# Shaping a minibinder against pyridoxal phosphate homeostasis protein

The target was pyridoxal phosphate homeostasis protein from Chloroflexota, or possibly one domain of it: MIELSFSEKVALIEENLATIKTRMVKSAEKGGREAKDIKLVAVTKLLPLETIKAGIAAGLRDFGENYPEQAYEKIRALAGDEKLTWHMIGHIQSRKTRTVCSYFDWVHAVDRLKIARYLDRYCAEINRIMPILIEVNVSGEESKHGWNAWDENSWPDLVAQFKEISLFPHIKIHGLMSMPPFFDDPEKTRPFYQRLGRLQQFLKDQLPEISWDELSIGTSFDYEVAIEEGATIIRLGTTIFGARP

The starting design was a 72-residue minibinder: ETQAEIFKQIVGHYMPGDDAPDDNMTDTERARRFLANFERRHGPGGRRADPDDYQEYLIAQEALRELEAEEQ

Modelled complex:
Amino acid sequence: MIELSFSEKVALIEENLATIKTRMVKSAEKGGREAKDIKLVAVTKLLPLETIKAGIAAGLRDFGENYPEQAYEKIRALAGDEKLTWHMIGHIQSRKTRTVCSYFDWVHAVDRLKIARYLDRYCAEINRIMPILIEVNVSGEESKHGWNAWDENSWPDLVAQFKEISLFPHIKIHGLMSMPPFFDDPEKTRPFYQRLGRLQQFLKDQLPEISWDELSIGTSFDYEVAIEEGATIIRLGTTIFGARP
Amino acid sequence: ETQAEIFKQIVGHYMPGDDAPDDNMTDTERARRFLANFERRHGPGGRRADPDDYQEYLIAQEALRELEAEEQ
């Protein structure tokens, strides 16, 4: 296969973004919201720098990465005149939290108290406050990370733990993230996103002093359903950058 | 960098033990386990996988080929 030129990569990304934005508008309207209130995070894990540069040229400024030790090289290389926002969206091993605090602007994947404590400690060392999302598991799938949210009778048990996290001075809760099971039909994800929406409301009622406004849900296959069900942040990879050969 | 080296950088994300410094599994065994688990969840060849996860599957496949060749 012939490799695309830089300008051809930019044009492909621009075309894909136009289609995505049209679908975001339609889905947001079905959910009674406006597409401008939904943030698109471009997932760049395992992509070469030139592809990310093409995304920047196409207007992207929010990027999601899963693997901190690979991501920091990209973040350093792309530091420049354009202000970029880097989102940590993958599972965080405790020994990598210092790298996360140093290079990322947002963390979506706070899935346990230990990570929240490490983020707070390391962010204190560099005098910053990290915006975070609490990652929850709404399906019970053992391969997925996150706090137990699949059993709604157990939701009161979460309140004390999330309150504890809210008191750490160098991290700030802004909402929830979830990764429901993948299905071949995106409509099958809808009940899990509906559960997440109910959890969001429960937390707003129980912990009103904490912001629960952000819902980071929806990927390349199901983002339209996620938007209809309240997504405020969607995380798209191949839909933006194209499939790999 | 080789695909085996890339896979080693990312595989910890999918293995038990948050900060475990070591387990008894070789890199070849980690690649085989990752691929078996991926195909159990997503079907043969990863056909039902989320497109955003397919690159890790391809990396693991090539990593396994490289690791098995080194063992010869």

The site on the target included a nonpolar patch around Leu46, Pro48 and Tyr67, with Gln70 and Arg244 at its margins. A polar pocket was lined by Lys45, Ser220, Gly237 and Thr238, next to the aromatic Phe182 and Phe221, while Arg95, Arg112 and Lys114 formed a basic patch. The binder met the site mainly with helix 1, the loop after it, and helix 3. All structures and changes in binding described here were predicted computationally, and none was confirmed by measurement.

## Helix 1 and the nonpolar patch

Step 1 introduced Gln3→Glu/Ile10→Val into the binder. Gln3 had made no steady contact, and Ile10 had rested against target Tyr67. The variant ranked far better than the start and became the best design so far, so both mutations were carried forward.

Glu3 formed a salt bridge with target Arg244, and Val10 touched target Tyr67 and Gln70. The binder shifted, bringing its Ile6 against target Leu46, Pro48 and Gln70. Binder His13 lost its contacts with target Tyr67 and His91, and binder Tyr14 its hydrogen bond to Tyr67. The new charge pair and the smaller side chain may together have let helix 1 seat better, but their contributions could not be separated.

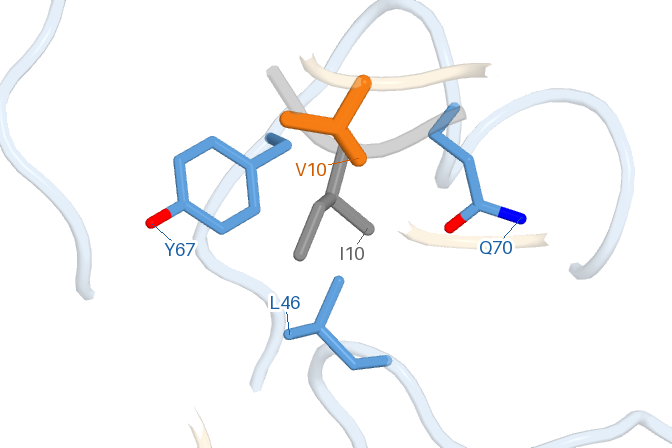
Ile10→Val is shown with the old binder laid onto the new pose, the old side chain in gray, the new one in orange, and target Leu46, Tyr67 and Gln70 in blue. These views use one predicted model apiece and draw its polar contacts as dashes; the description keeps to bonds found in a majority of the models.

Step 2 tried Glu3→Tyr/His13→Tyr. Glu3 had paired with target Arg244, while His13 had lain against target Glu69 and hydrogen-bonded through its backbone to target Lys96. This variant underperformed in silico and was dropped.

Tyr3 touched target Pro245, and Tyr13 met target Tyr67 and Gln93 and bonded to the backbone of target His91. Nearby contacts rearranged, with binder Met15 leaving target Gln93 and Arg95 for His145. The new aromatic contacts probably did not repay the loss of the salt bridge and the earlier loop contacts.

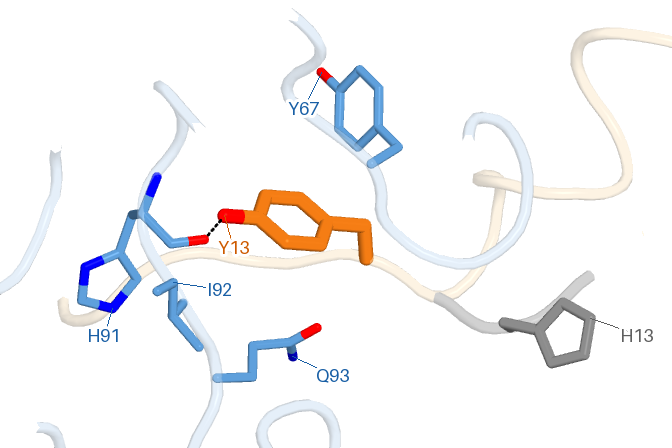
His13→Tyr is shown near target Tyr67, His91 and Gln93, with the old binder laid onto the new pose.

Step 3 combined Ile6→Trp/Glu56→Phe. Ile6 had nestled among target Leu46, Pro48 and Gln70. Glu56, on helix 3, had touched target Leu46, formed a salt bridge with Lys45 and hydrogen-bonded to Tyr67. The variant ranked far worse and was discarded. It could not be placed reliably on the target, so its contacts were unknown. Tryptophan may have been too bulky, and phenylalanine could supply neither of the glutamate's polar interactions.

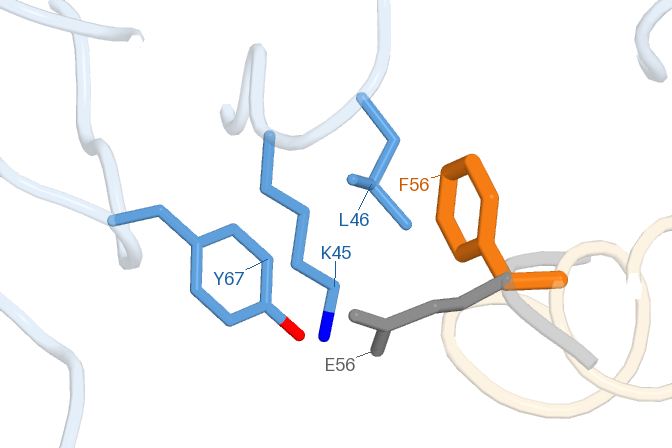
Glu56→Phe is shown with target Lys45, Leu46 and Tyr67.

## The polar pocket and the rim of the site

Step 4 made the mutations Arg41→Gly/Glu62→Arg. Arg41, on helix 2, had touched target Ser143 and bonded to its backbone, and Glu62 had paired with target Arg244. The result was expected to be a much weaker binder and was not kept. No dependable complex emerged. Arg62 would plausibly repel target Arg244, and the flexible glycine may have destabilized helix 2.

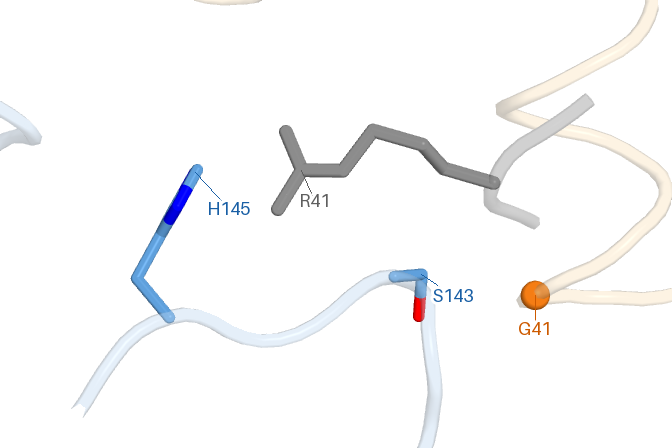
Arg41→Gly is shown beside target Ser143 and His145.

Step 5 tested Phe7→Met/Asp52→Tyr. Phe7 had leaned on target Leu46. Asp52 had hydrogen-bonded to target Ser220 and Thr238 and to the backbone of Gly237 and Thr238. The pair was far inferior by the score and was rejected, with its binding mode unresolved. Hydroxyls and backbone amides suit a compact anion, so a tyrosine ring probably fitted this pocket poorly, though the loss of Phe7 may also have mattered.

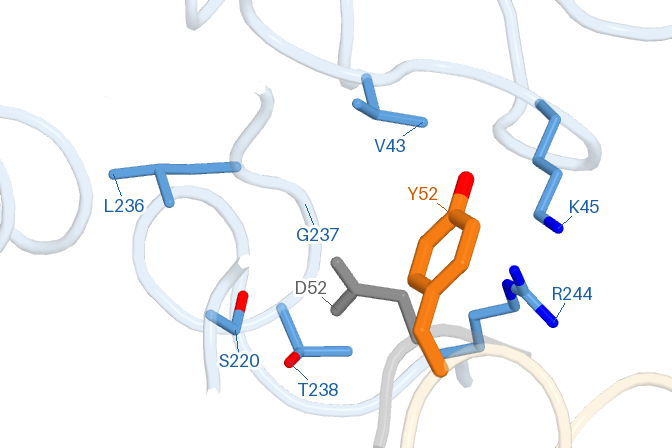
Asp52→Tyr is shown among target Lys45, Ser220, Gly237 and Thr238.

In step 6, the mutations were Asp19→Ile/Pro51→Asn. Asp19 had formed a salt bridge with target Lys114, and Pro51 had sat against target Phe182 and Phe221. The variant ranked far worse, leaving the best design so far unchanged. Its position on the target was uncertain, but isoleucine could not pair with lysine, and polar asparagine was probably a poorer partner than proline for aromatic rings.

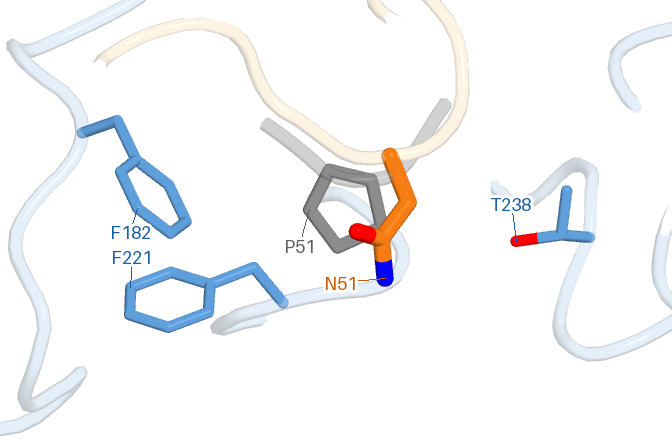
Pro51→Asn is shown with target Phe182, Phe221 and Thr238.

Step 7 introduced Glu3→Gly/Arg41→Leu, replacing the partners of target Arg244 and Ser143, respectively. It ranked worse and was set aside. Gly3 only grazed target Leu46 and Arg244, and Leu41 still touched Ser143 but without the hydrogen bond. Binder Gln9, Asp22 and Gln55 also lost contacts with target Gln70, Arg95 and Ala243, respectively. The loss of polar interactions around the rim was a plausible cause.

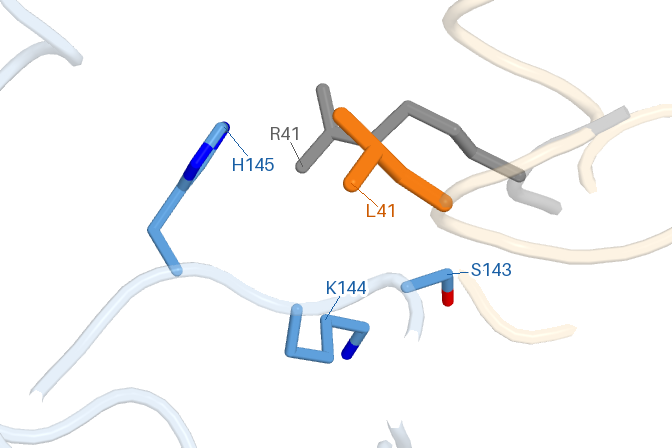
Arg41→Leu is shown near target Ser143, Lys144 and His145.

Step 8 combined Asp19→Thr/Arg41→Leu, at the residues that had engaged target Lys114 and Ser143. This design underperformed by a wide margin in silico and was dropped. It had no trustworthy bound arrangement. Because Leu41 had allowed a defined complex in step 7, the comparison suggested that the charge on Asp19 mattered, although that residue was not mutated alone.

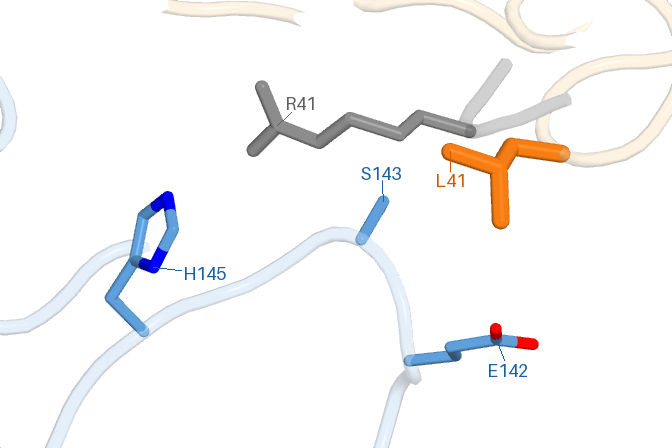
Arg41→Leu is shown with target Glu142, Ser143 and His145.

Step 9 tried Glu1→Arg/Asp52→Asn. Glu1 had only brushed target Pro48, whereas Asp52 had bonded to target Ser220, Gly237 and Thr238. A much weaker binder was predicted, with no reliable placement, and neither mutation was kept. Asparagine is about the size of aspartate but neutral, so the pocket may have required the charge as well as the shape. An effect of Arg1 could not be excluded.

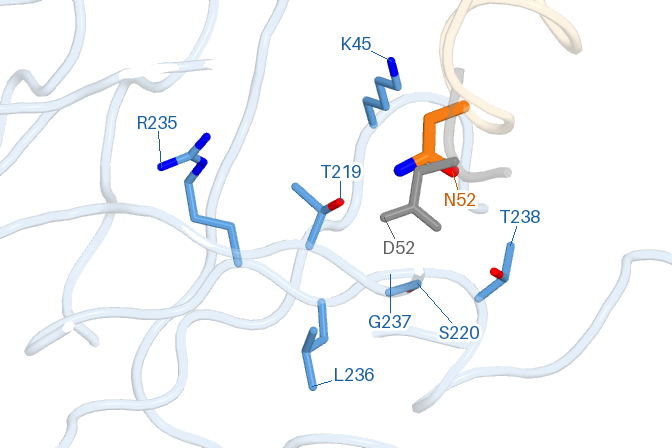
Asp52→Asn is shown among target Lys45, Ser220, Gly237 and Thr238.

Step 10 made Glu3→Arg/Asp52→Trp, altering the partner of target Arg244 and the occupant of the polar pocket. The variant ranked far worse and was discarded. Its contacts could not be assigned, but repulsion between Arg3 and target Arg244 and crowding of the pocket by a large neutral ring were both plausible.

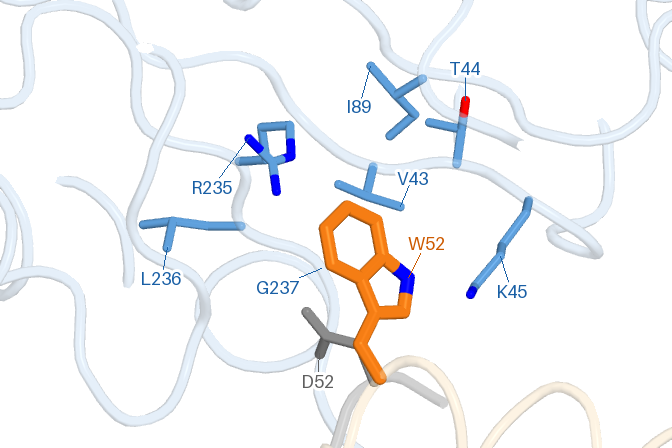
Asp52→Trp is shown near target Lys45, Arg235, Leu236 and Gly237, with the variant laid onto the earlier design's pose.

## Helix 1 and the loop at the basic patch

Step 11 tested Ile6→Leu/Ala20→Asp. Ile6 had contacted target Leu46, Pro48 and Gln70, and the backbone of Ala20 had hydrogen-bonded to target Arg95. By the score, the variant was far inferior, and it was not retained. No clear binding geometry was found. Leucine's different branching may have spoiled the fit, or Asp20 may have distorted a loop already rich in negative charge.

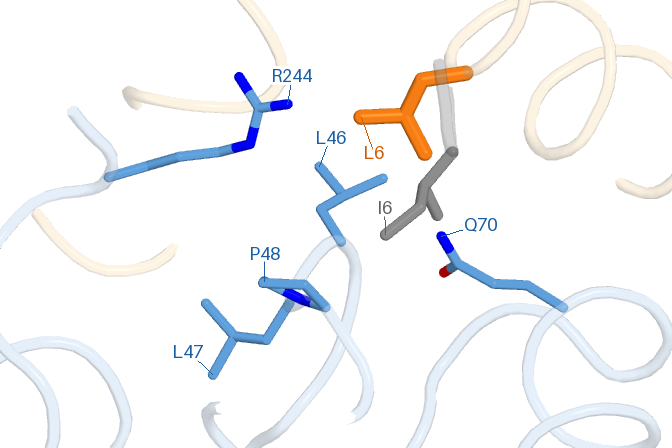
Ile6→Leu is shown with target Leu46, Pro48 and Gln70.

Step 12 combined Gln9→Lys/Ala20→Asp. Gln9 had touched and hydrogen-bonded to target Gln70, and Ala20 had bonded to target Arg95. This variant also ranked far worse and was dropped. Lys9 found no steady partner, Asp20 scarcely reached Arg95, and binder Asp22 lost its salt bridge to that arginine. Both designs containing Asp20 thus fared badly, hinting that loop geometry counted for more than added charge, though each carried another mutation.

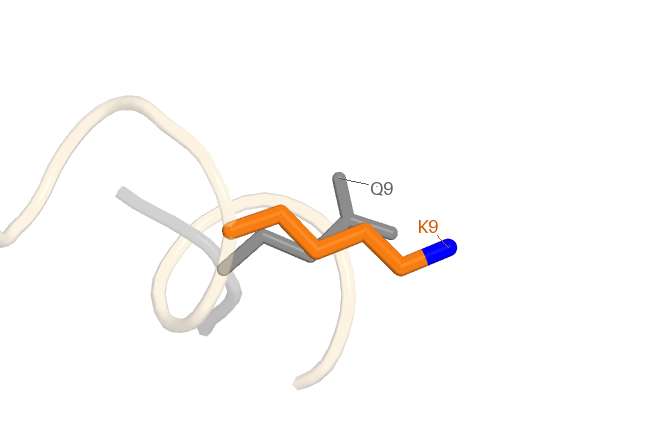
Gln9→Lys is shown with the old binder laid onto the new pose and no target residue close enough to be drawn.

Step 13 introduced Gly17→Ser/Gly46→Ala, both in binder loops. Gly17 had lightly touched target Gln93, and Gly46 had made no steady contact. The variant outperformed the best design so far in silico and replaced it.

The backbone of Ser17 hydrogen-bonded to target Arg95, while Ala46 remained without a steady partner. Binder Asp18 gained a contact with target Gln93, and the backbone of binder Arg41 bonded to target Ser143. Replacing glycine restricts a loop, so either mutation may have favored a conformation suited to the site.

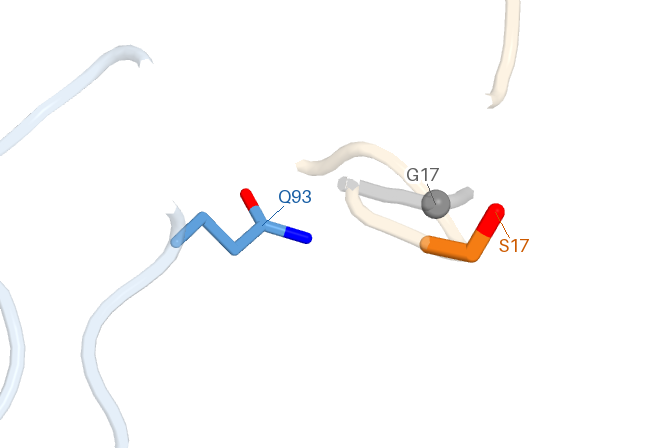
Gly17→Ser is shown beside target Gln93.

## The contact faces of helices 1 and 3

Step 14 applied Ile6→Arg/Pro51→Ala to this new design. Ile6 had lain against target Leu46, Pro48 and Gln70, and Pro51 against target Phe182 and Phe221. The variant ranked far worse and was rejected, yielding no credible complex. A charged side chain probably suited the nonpolar patch poorly, and alanine offered the aromatic rings less surface than proline.

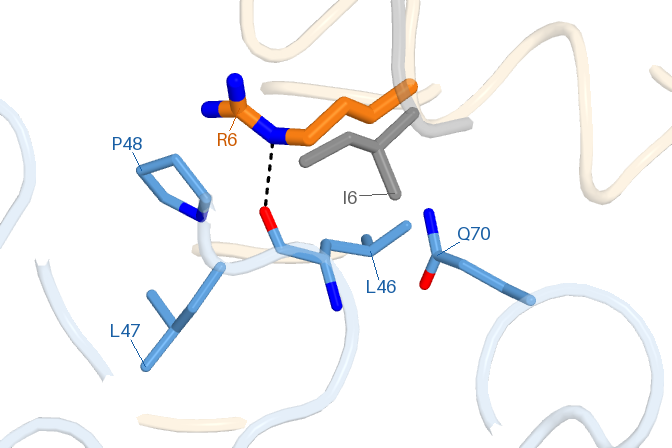
Ile6→Arg is shown with target Leu46, Leu47, Pro48 and Gln70.

Step 15 tried Gln9→Asn/Gln55→Met. Gln9 had bonded to target Gln70. Gln55 had touched target Thr238, Ala243 and Arg244 and hydrogen-bonded to the Arg244 backbone. The variant was expected to be a weaker binder and was not kept.

Asn9 merely skimmed target Glu69, Gln70 and Glu73. Met55 stayed against Thr238 and Arg244 without the hydrogen bond, and binder Leu58 lost contact with Arg244. Asparagine was probably too short to bond as glutamine had, and methionine lacked the amide altogether.

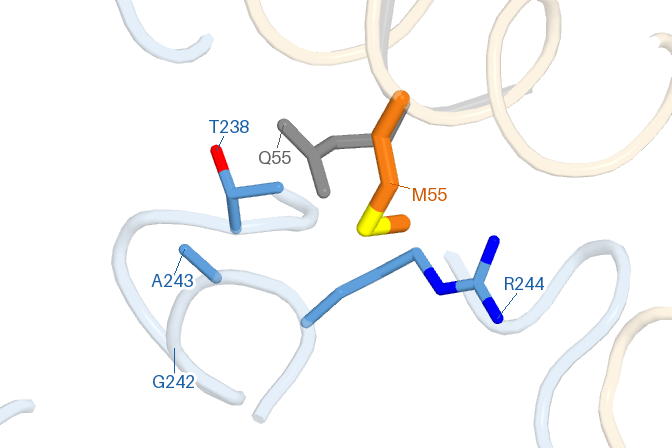
Gln55→Met is shown near target Thr238, Ala243 and Arg244.

## The whole interface

The best design overall came from step 13, carried Gln3→Glu/Ile10→Val/Gly17→Ser/Gly46→Ala, and ranked far better than the start, with a confidently predicted interface.

Its sequence was: ETEAEIFKQVVGHYMPSDDAPDDNMTDTERARRFLANFERRHGPGARRADPDDYQEYLIAQEALRELEAEEQ

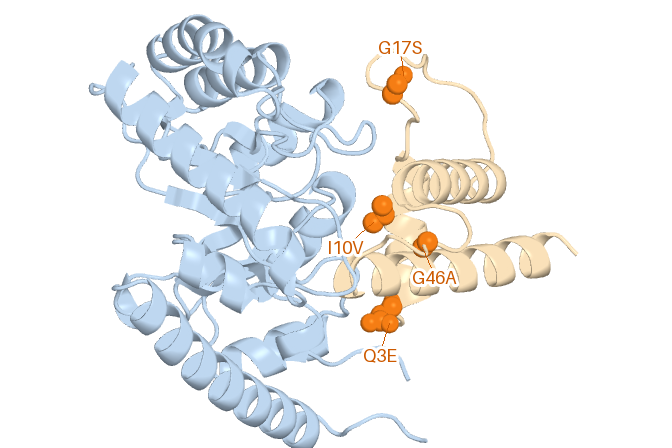
The whole final complex is shown with the target in pale blue, the binder in pale orange, and the side chains that differ from the start as orange spheres.

The predictions favored a binder with acidic side chains placed around a closely fitted nonpolar contact. Asp52 filled the target's polar pocket, Asp53 and Glu56 paired with target Lys45, and Glu3 and Glu62 paired with target Arg244. Binder Asp18, Asp19 and Asp22 met the basic patch, aided by backbone hydrogen bonds to target Arg95. Nonpolar Ile6, Phe7, Val10 and Ile59 covered the region around target Leu46 and Tyr67, while Pro51 met target Phe182 and Phe221. The preferred design also kept hydrogen-bonding glutamines at binder positions 9 and 55 and had small residues in place of glycine at 17 and 46.

Since mutations always came in pairs, the lessons for single positions remained inferences. The predictions disfavored designs with a neutral or bulky residue at binder position 52, a replacement for Ile6 or Pro51, an extra acid at position 20, or a removed or reversed charge opposite the target's lysines and arginines.